# Side-chain swaps in a nanobody against a RelE/ParE family toxin

The target is a type II toxin-antitoxin system RelE/ParE family toxin from Collinsella tanakaei.

Target sequence: MRAVFSDAAVEDLESIERYILSYRDEPFLERFEEGLAALVRSIAERPWSRPVYQFPPGAEPTMEYRSANTYNYKVFYRVDEPSDTVIVYRILHVRSDFTRVF

Starting nanobody, numbered sequentially along the chain: QVQLQESGGGLVQAGGSLRLSCAVSGITANPYNMYWYRQAPGKQRELVAIIFRFPLEYYADSAKGRFTISRDNTKNTVYLQMDNLKPEDTAVYYCNARRGRDRYWGQGTQVTVSS

Computed backbone of the complex, before any changes:
Amino acid sequence: MRAVFSDAAVEDLESIERYILSYRDEPFLERFEEGLAALVRSIAERPWSRPVYQFPPGAEPTMEYRSANTYNYKVFYRVDEPSDTVIVYRILHVRSDFTRVF
Amino acid sequence: QVQLQESGGGLVQAGGSLRLSCAVSGITANPYNMYWYRQAPGKQRELVAIIFRFPLEYYADSAKGRFTISRDNTKNTVYLQMDNLKPEDTAVYYCNARRGRDRYWGQGTQVTVSS
């Protein structure tokens, strides 16, 4: 499958970059970006191999999301079968409150 | 000295196509994420598409299904194929290379779509 980012995922990535650069850890930023790309490639090759994320009862978004981790970040994605595309929807720190950002 | 040089802009009628090029010199483009932005008169610069240093892409809603970003690392060049052009696509188009704190901008190429 092809893999694309949503608008929100691009904004998430830019925020992560700014955060890491604020304490001058460019080597980690490079490793993070490589890890993210490898993860997204893995997802695009086997889109249904990752679990559906289980939101708390009463906090479920209207759509179903699958998730996978790289470093301290969780990648949320959907599979759009009609377009043969994986859509990376959000990239959030694992300590984020996911119920407030969907 | 790092330079990004856009080319391939011009005047085209609605429904037509253009292929923009961003030739990179002074660095190898391979480790960079490459961006296309556009700016119409009186508007903020907006992101159009990204090609990451891997085969991973982003398209703004206005570009989806009509524009295709690509890169040729052997030519150190990034492309934006623009099909089914609309008057709303009229803007100066800029390429941008990003890696860590590195930010390099081209000078822009004008695209004008007449009705």
């Amino acid at each position: 499958m092809r893999a694309v980012f949503s608008d929100a995922a691009v904004e998430d990535l830019e925020s992560i970059e700014r955060y890491i650069l604020s304490y001058r850890d460019e080597p980690f930023l490079e490793r993070f970006e490589e890890g993210l790309a490898a993860l997204v490639r893995s997802i695009a090759e086997r889109p249904w191999s990752r679990p559906v994320y289980q939101f708390p009862p009463g906090a479920e978004p209207t759509m179903e999301y699958r998730s996978a981790n790289t470093y301290n970040y969780k990648v949320f994605y959907r599979v759009d079968e009609p377009s043969d595309t994986v859509i990376v929807y959000r990239i959030l720190h694992v300590r984020s409150d996911f119920t407030r950002v969907f | 000295q790092v330079q990004l040089q856009e080319s391939g802009g011009g005047l085209v009628q609605a429904g037509g196509s253009l292929r923009l090029s961003c030739a990179v010199s002074g660095i190898t483009a391979n480790p960079y994420n490459m961006y296309w932005y556009r700016q119409a008169p009186g508007k903020q610069r907006e992101l159009v598409a990204i090609i990451f240093r891997f085969p991973l892409e982003y398209y703004a809603d206005s570009a989806k299904g009509r524009f295709t970003i690509s890169r040729d690392n052997t030519k150190n060049t990034v492309y934006l194929q623009m099909d089914n052009l609309k008057p709303e696509d009229t803007a100066v188009y800029y390429c941008n290379a990003r890696r860590g704190r590195d930010r390099y901008w081209g000078q822009g190429t004008q695209v004008t779509v007449s009705s």

All structures and outcomes described here are computed predictions, and none is an experimental measurement.

## Trial 1: R99->M

The swap R99->M, in the binder's CDR3, is expected to hurt. In the starting design, R99 forms a salt bridge with the target's helical residue E30. Methionine keeps a long side chain but has no charge to offer the glutamate. The variant cannot be placed reliably on the target, so the lost bridge is only a possible explanation. The starting design remains the running best.

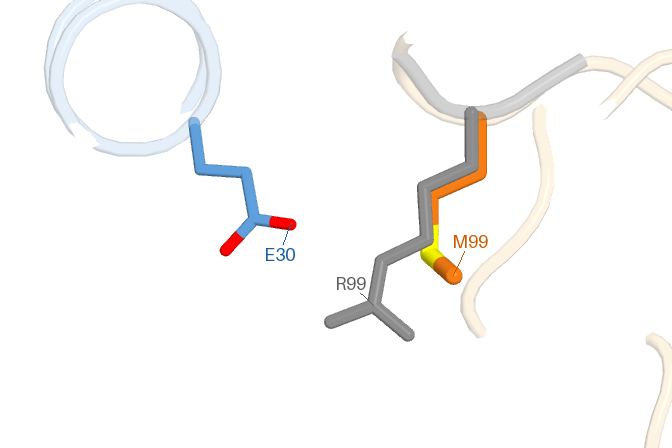
R99->M is shown near the target's E30, with the old side chain in gray, the new one in orange and target residues in blue. These views use one predicted model apiece and draw its polar contacts as dashes; the description keeps to bonds found in a majority of the models.

## Trial 2: F52->Y

With F52->Y in CDR2, the nanobody is predicted to bind better. Both rings rest against the target's F5, on a strand, and L13, on a helix. Tyrosine thus preserves the hydrophobic contact, and its hydroxyl has no evident partner. Elsewhere, the binder's E57 gains a backbone hydrogen bond with the target's A3, while its R53 loses a salt bridge to E34. A small adjustment of the loop may underlie the gain. Y52 is carried forward.

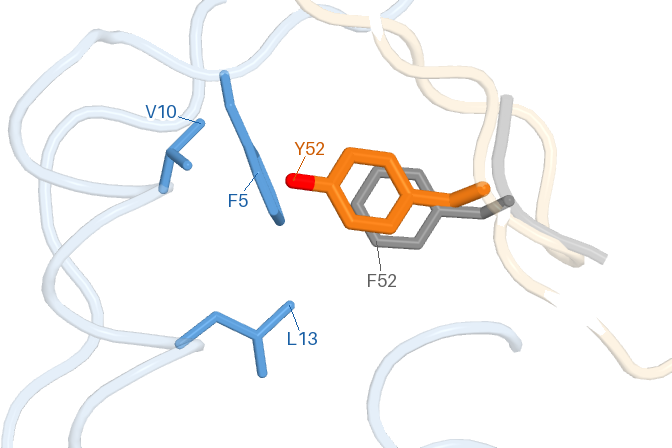
F52->Y is shown with the target's F5, V10 and L13.

## Trial 3: Y58->S

Y58->S, also in CDR2, is expected to hurt greatly. The tyrosine donates a hydrogen bond to the target's D7 and lies against both D7 and V10. Serine retains a hydroxyl but has neither the reach nor the broad face of the ring. No dependable pose emerges for the variant, which suggests that Y58 helps hold the binder in place.

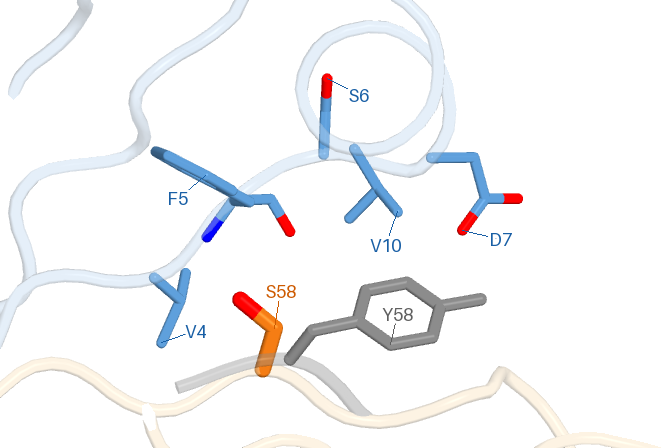
Y58->S is shown with the target's F5, S6, D7 and V10, the variant laid onto the earlier design's pose.

## Trial 4: N30->S/P55->L/L56->V

The combination N30->S/P55->L/L56->V is predicted to bind better. Position 30, in the binder's CDR1, makes no lasting target contact in either form. In CDR2, P55 grazes the target's A3, V40 and R41, whereas L55 brushes only A3. V56 keeps the leucine's contacts with A3, V4, F5 and V40 using a shorter side chain.

The binder's R101 also comes near the target's like-charged R24. These contacts do not account for the gain, and this trial cannot assign it to any one swap. All three enter the running best.

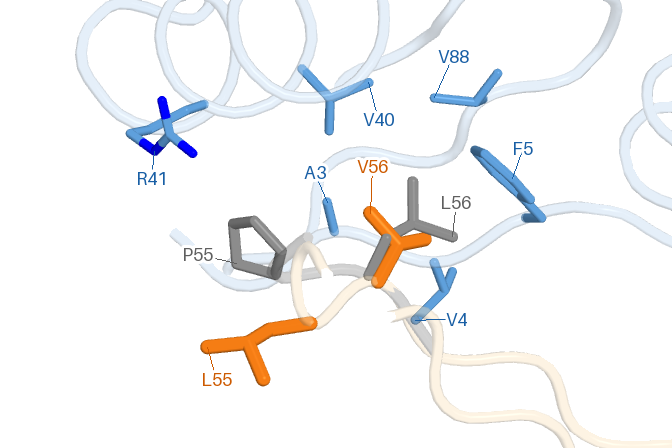
L56->V and P55->L are shown with the target's A3, V4, F5, V40 and R41.

## Trial 5: E57->T

Predicted binding is essentially unchanged by E57->T in CDR2. The glutamate forms a salt bridge with the target's R2, and its backbone hydrogen-bonds to the backbone of A3 and F5. Threonine gives up the bridge but keeps the main-chain bonds. Since threonine is well suited to strands, pairing with the target's strand may matter more here than charge. The running best retains E57.

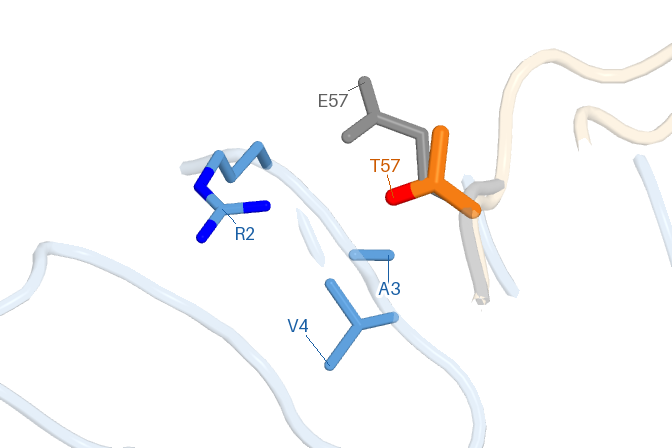
E57->T is shown beside the target's R2, A3 and V4.

## Trial 6: Y52->F

Restoring phenylalanine with Y52->F is expected to hurt. Either ring meets the target's F5 and L13, so the contacts do not explain the difference. The result agrees with trial 2, however, and shows that the predicted preference for tyrosine survives the swaps at binder positions 30, 55 and 56.

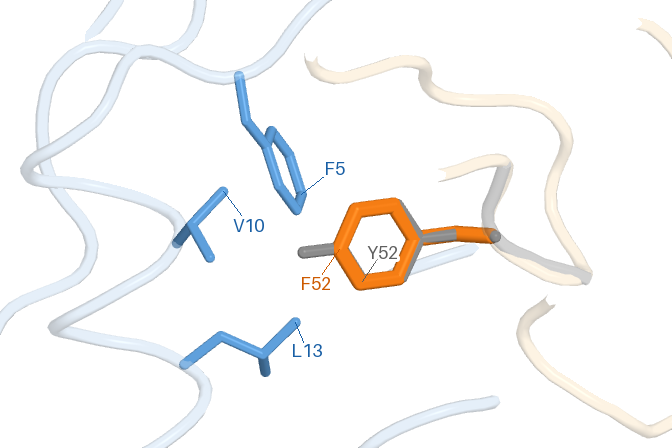
Y52->F is shown with the target's F5, V10 and L13.

## Trial 7: Y52->R

The Y52->R variant is predicted to bind worse. Arginine still touches the target's F5 and reaches E17 and E33 to form salt bridges, but it loses the tyrosine's contact with L13. The new charge pairs apparently do not make up for removing a ring from this hydrophobic patch, perhaps because charged groups give up favorable contact with water on binding.

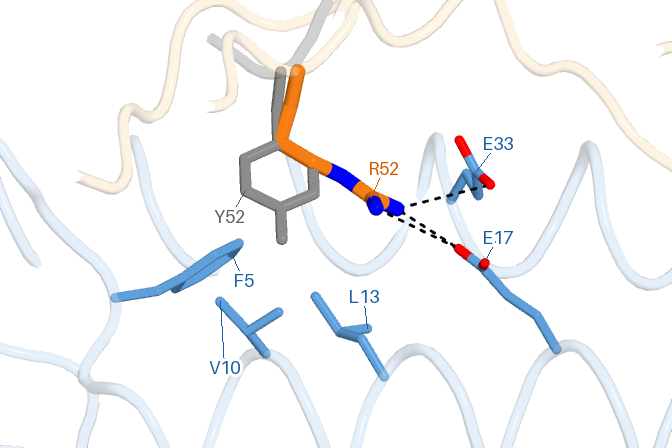
Y52->R is shown with the target's F5, L13, E17 and E33.

## Trial 8: G100->T

G100->T, in CDR3, is expected neither to help nor to hurt appreciably. Glycine makes only glancing contact with the target's L21 and L29. Threonine settles against L21 and E26, and the binder's R101 is no longer close to the target's R24. Both changes look favorable, yet they bring no clear advantage, possibly because the loop benefits from glycine's conformational freedom. G100 stays in the running best.

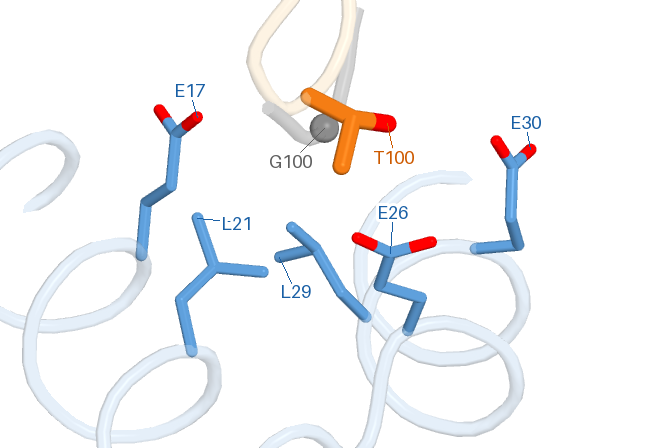
G100->T is shown with the target's L21, E26, L29 and E30.

## Trial 9: Y58->M

With Y58->M, the design is predicted to bind far worse. Tyrosine lies along the target's S6, D7 and V10 and hydrogen-bonds to D7. The pose shifts in the variant, and methionine meets F5 and L13 instead. The binder's Y52 loses those same residues, and its I50 leaves V10.

New contacts appear, with binder N33 and Y37 hydrogen-bonding to target E33 and E14, respectively, and binder L47 touching V10, but they do not compensate. Taken with the serine variant, this suggests that neither a small hydroxyl group nor flexible hydrophobic bulk can replace tyrosine.

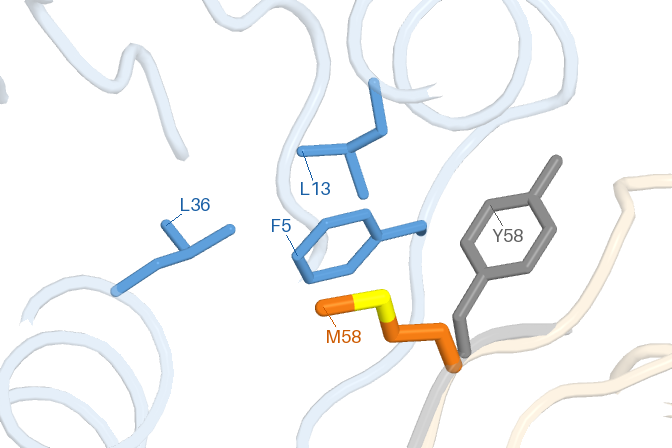
Y58->M is shown with the target's F5, L13 and L36, the old binder laid onto the new pose.

## Trial 10: Y52->H

Y52->H is expected to hurt severely. The smaller, more polar histidine ring keeps contact with the target's F5 but not with L13. Its neighbors also adjust: the binder's F54 loses F5 and gains E34, while Y58 picks up F5. Aromatic character alone seems insufficient, and the ring probably needs enough size and nonpolar surface to cover F5 and L13 together.

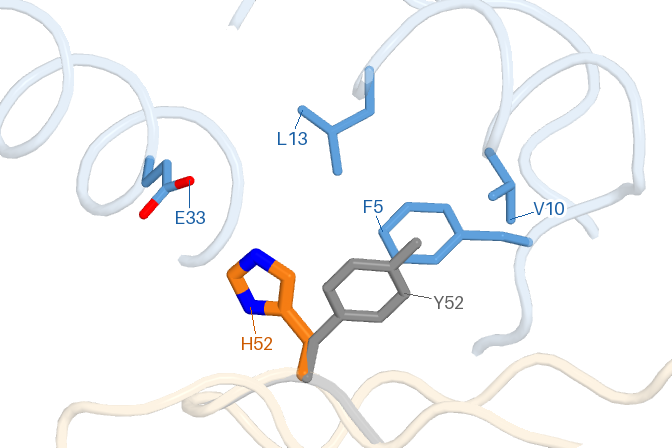
Y52->H is shown with the target's F5, V10, L13 and E33.

## Trial 11: R53->F

The CDR2 swap R53->F is expected to help. Arginine forms salt bridges with the target's E30 and E33, whereas phenylalanine lies against E33 and A37 on the same helix. Exposed salt bridges often contribute little because water competes for both partners. A ring that covers the alanine and the nonpolar stem of the glutamate may therefore be worth more, even on an acidic surface. F53 joins the running best.

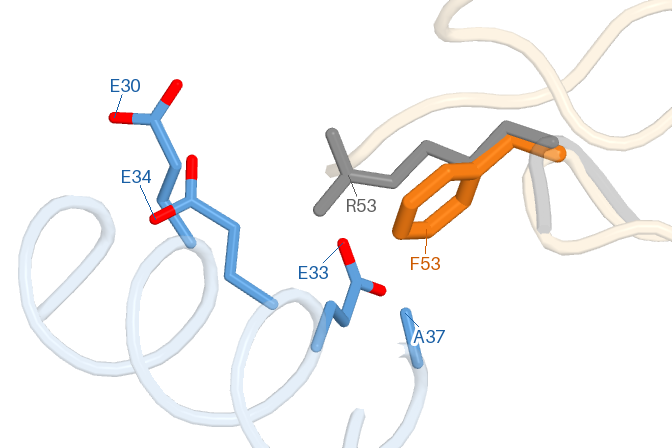
R53->F is shown with the target's E30, E33, E34 and A37.

## Trial 12: Y52->M

Placing methionine in CDR2 with Y52->M gives a design predicted to bind worse. Like arginine and histidine, it retains the target's F5 and loses L13. The binder's Y58 gains contact with F5 and its R98 forms a salt bridge with E14, without offsetting the change. Hydrophobicity alone thus appears insufficient, and a broad, rigid ring seems to span this patch better.

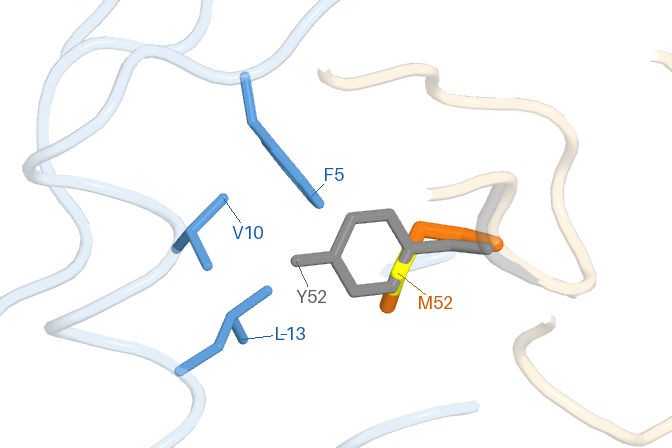
Y52->M is shown with the target's F5, V10 and L13.

## Trial 13: V56->I

V56->I is predicted to bind much worse. Isoleucine keeps valine's branching near the backbone and touches the same target residues, A3, V4, F5 and V40. The contacts therefore offer no explanation. One plausible reading is that the space between the target's strand and helix is too tight for an additional carbon.

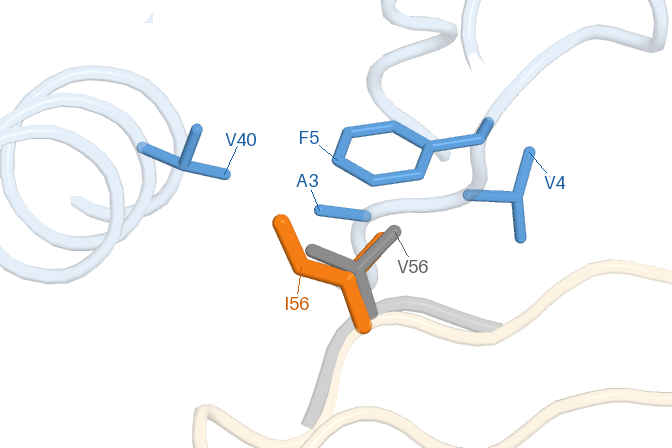
V56->I is shown with the target's A3, V4, F5 and V40.

## Trial 14: V56->L

Returning to leucine with V56->L is expected to hurt a great deal. Again, the target partners remain A3, V4, F5 and V40. That both larger side chains fare so poorly supports a size limit. This variant also isolates one swap from trial 4, although with F53 now present, and suggests that valine contributed to that gain. It does not establish the value of the binder's S30 or L55.

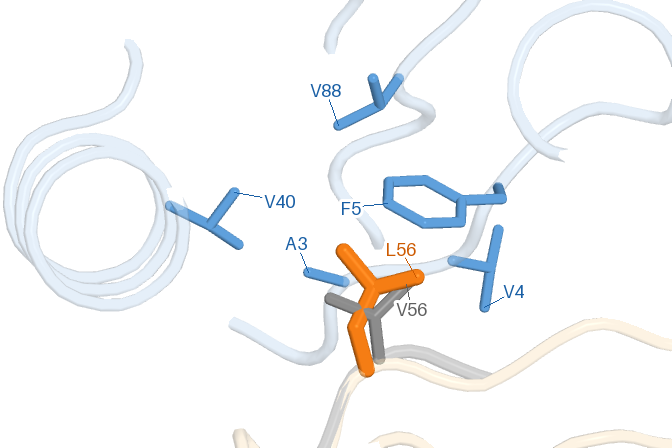
V56->L is shown with the target's A3, V4, F5, V40 and V88.

## Trial 15: F53->K

With F53->K, the nanobody is predicted to bind worse. Lysine forms salt bridges with the target's E30 and E33 and still lies along E33, but gives up A37. In CDR3, the binder's R101 also loses its bridge to E26. Both positive residues tried at position 53 fall behind phenylalanine, consistent with nonpolar coverage of the helix being more useful than charge pairing.

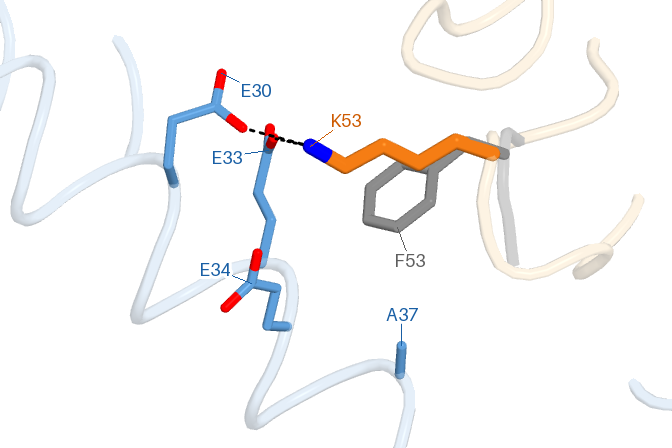
F53->K is shown with the target's E30, E33, E34 and A37.

## Trial 16: R99->H

The swap R99->H leaves predicted binding about the same. In the running best, R99 only skims the target's E30, and histidine has no persistent target contact, so there is little to lose. The contrast with methionine in trial 1 may reflect the earlier background, where R99 formed a salt bridge, or a difference between the replacements themselves. R99 is retained.

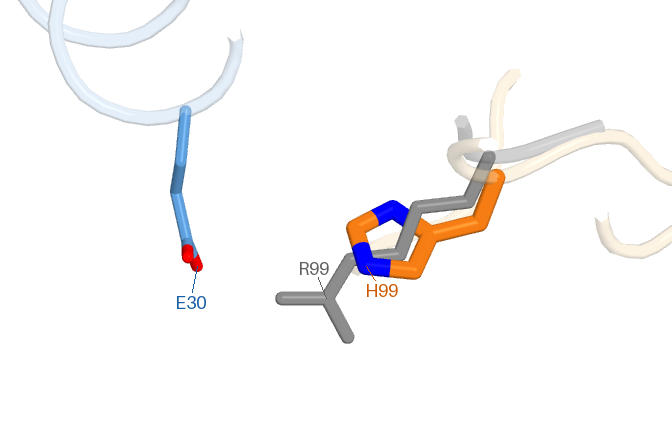
R99->H is shown near the target's E30.

## Trial 17: E57->D

Shortening the acidic side chain with E57->D is expected to hurt. Aspartate keeps the backbone bonds to the target's A3 and F5 but loses the salt bridge to R2, and the binder's V56 loses contact with V40. The missing bridge is unlikely to be the whole cause, since threonine lacks it too and is tolerated. Aspartate is less suited to strand geometry and may unsettle the neighboring valine.

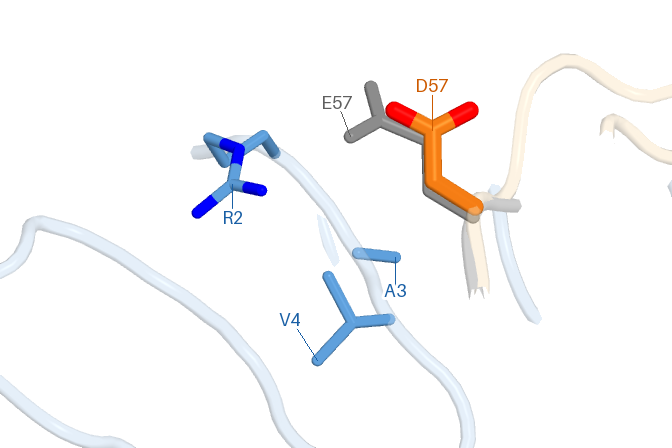
E57->D is shown beside the target's R2, A3 and V4.

## Trial 18: I50->V/Y52->I/R99->K

The combination I50->V/Y52->I/R99->K is predicted to bind far worse. In CDR2, the shorter V50 loses steady contact with the target's V10, while I52 still touches F5 and L13. In CDR3, K99 forms a salt bridge with E30, which arginine only grazed.

Elsewhere, the binder's F53 gains L36 and its L55 gains V40 and R41, but its F54 loses F5 and A37 and its R101 no longer rests against L21. Disturbed hydrophobic packing is a plausible cause, though no single swap can be blamed. None is carried forward.

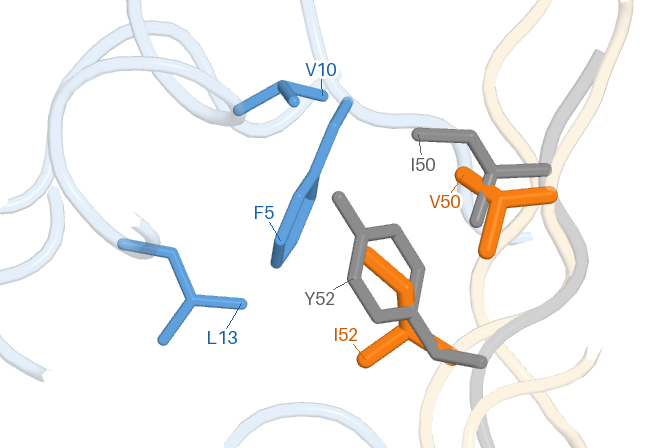
Y52->I and I50->V are shown with the target's F5, V10 and L13.

## The final design

The overall best is the design from trial 11, which carries N30->S/F52->Y/R53->F/P55->L/L56->V. It is predicted to bind far better than the starting nanobody, and its interface is modelled with confidence.

Final sequence: QVQLQESGGGLVQAGGSLRLSCAVSGITASPYNMYWYRQAPGKQRELVAIIYFFLVEYYADSAKGRFTISRDNTKNTVYLQMDNLKPEDTAVYYCNARRGRDRYWGQGTQVTVSS

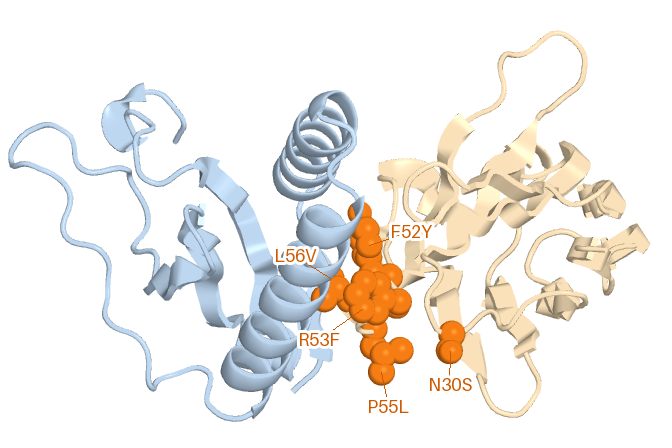
The whole final complex is shown with the target in pale blue, the binder in pale orange and the side chains that differ from the start as orange spheres.

## What this target wants from a binder

The predictions favor an interface carried mainly by CDR2, which covers the target's first strand and the adjoining helices. Binder position 52 does best with tyrosine across F5 and L13, and position 58 with tyrosine against S6, D7 and V10, hydrogen-bonded to D7. Position 53 favors phenylalanine over E33 and A37, and position 56 a compact valine among A3, V4, F5 and V40. Position 57 pairs its backbone with the target's strand and accepts glutamate or threonine.

The binder's I50 on V10, F54 on F5 and A37, and R101 at L21 and E26 complete the interface, although none was varied alone. In the later designs, binder positions 99 and 100 tolerate histidine and threonine, respectively, without benefit.

The predictions argue against replacing either CDR2 tyrosine with the alternatives tried, enlarging V56 or placing aspartate at 57. They also disfavor trading the rings at 52 and 53 for positive charges: despite the nearby glutamates, this target is predicted to reward well-fitted hydrophobic contact over added salt bridges.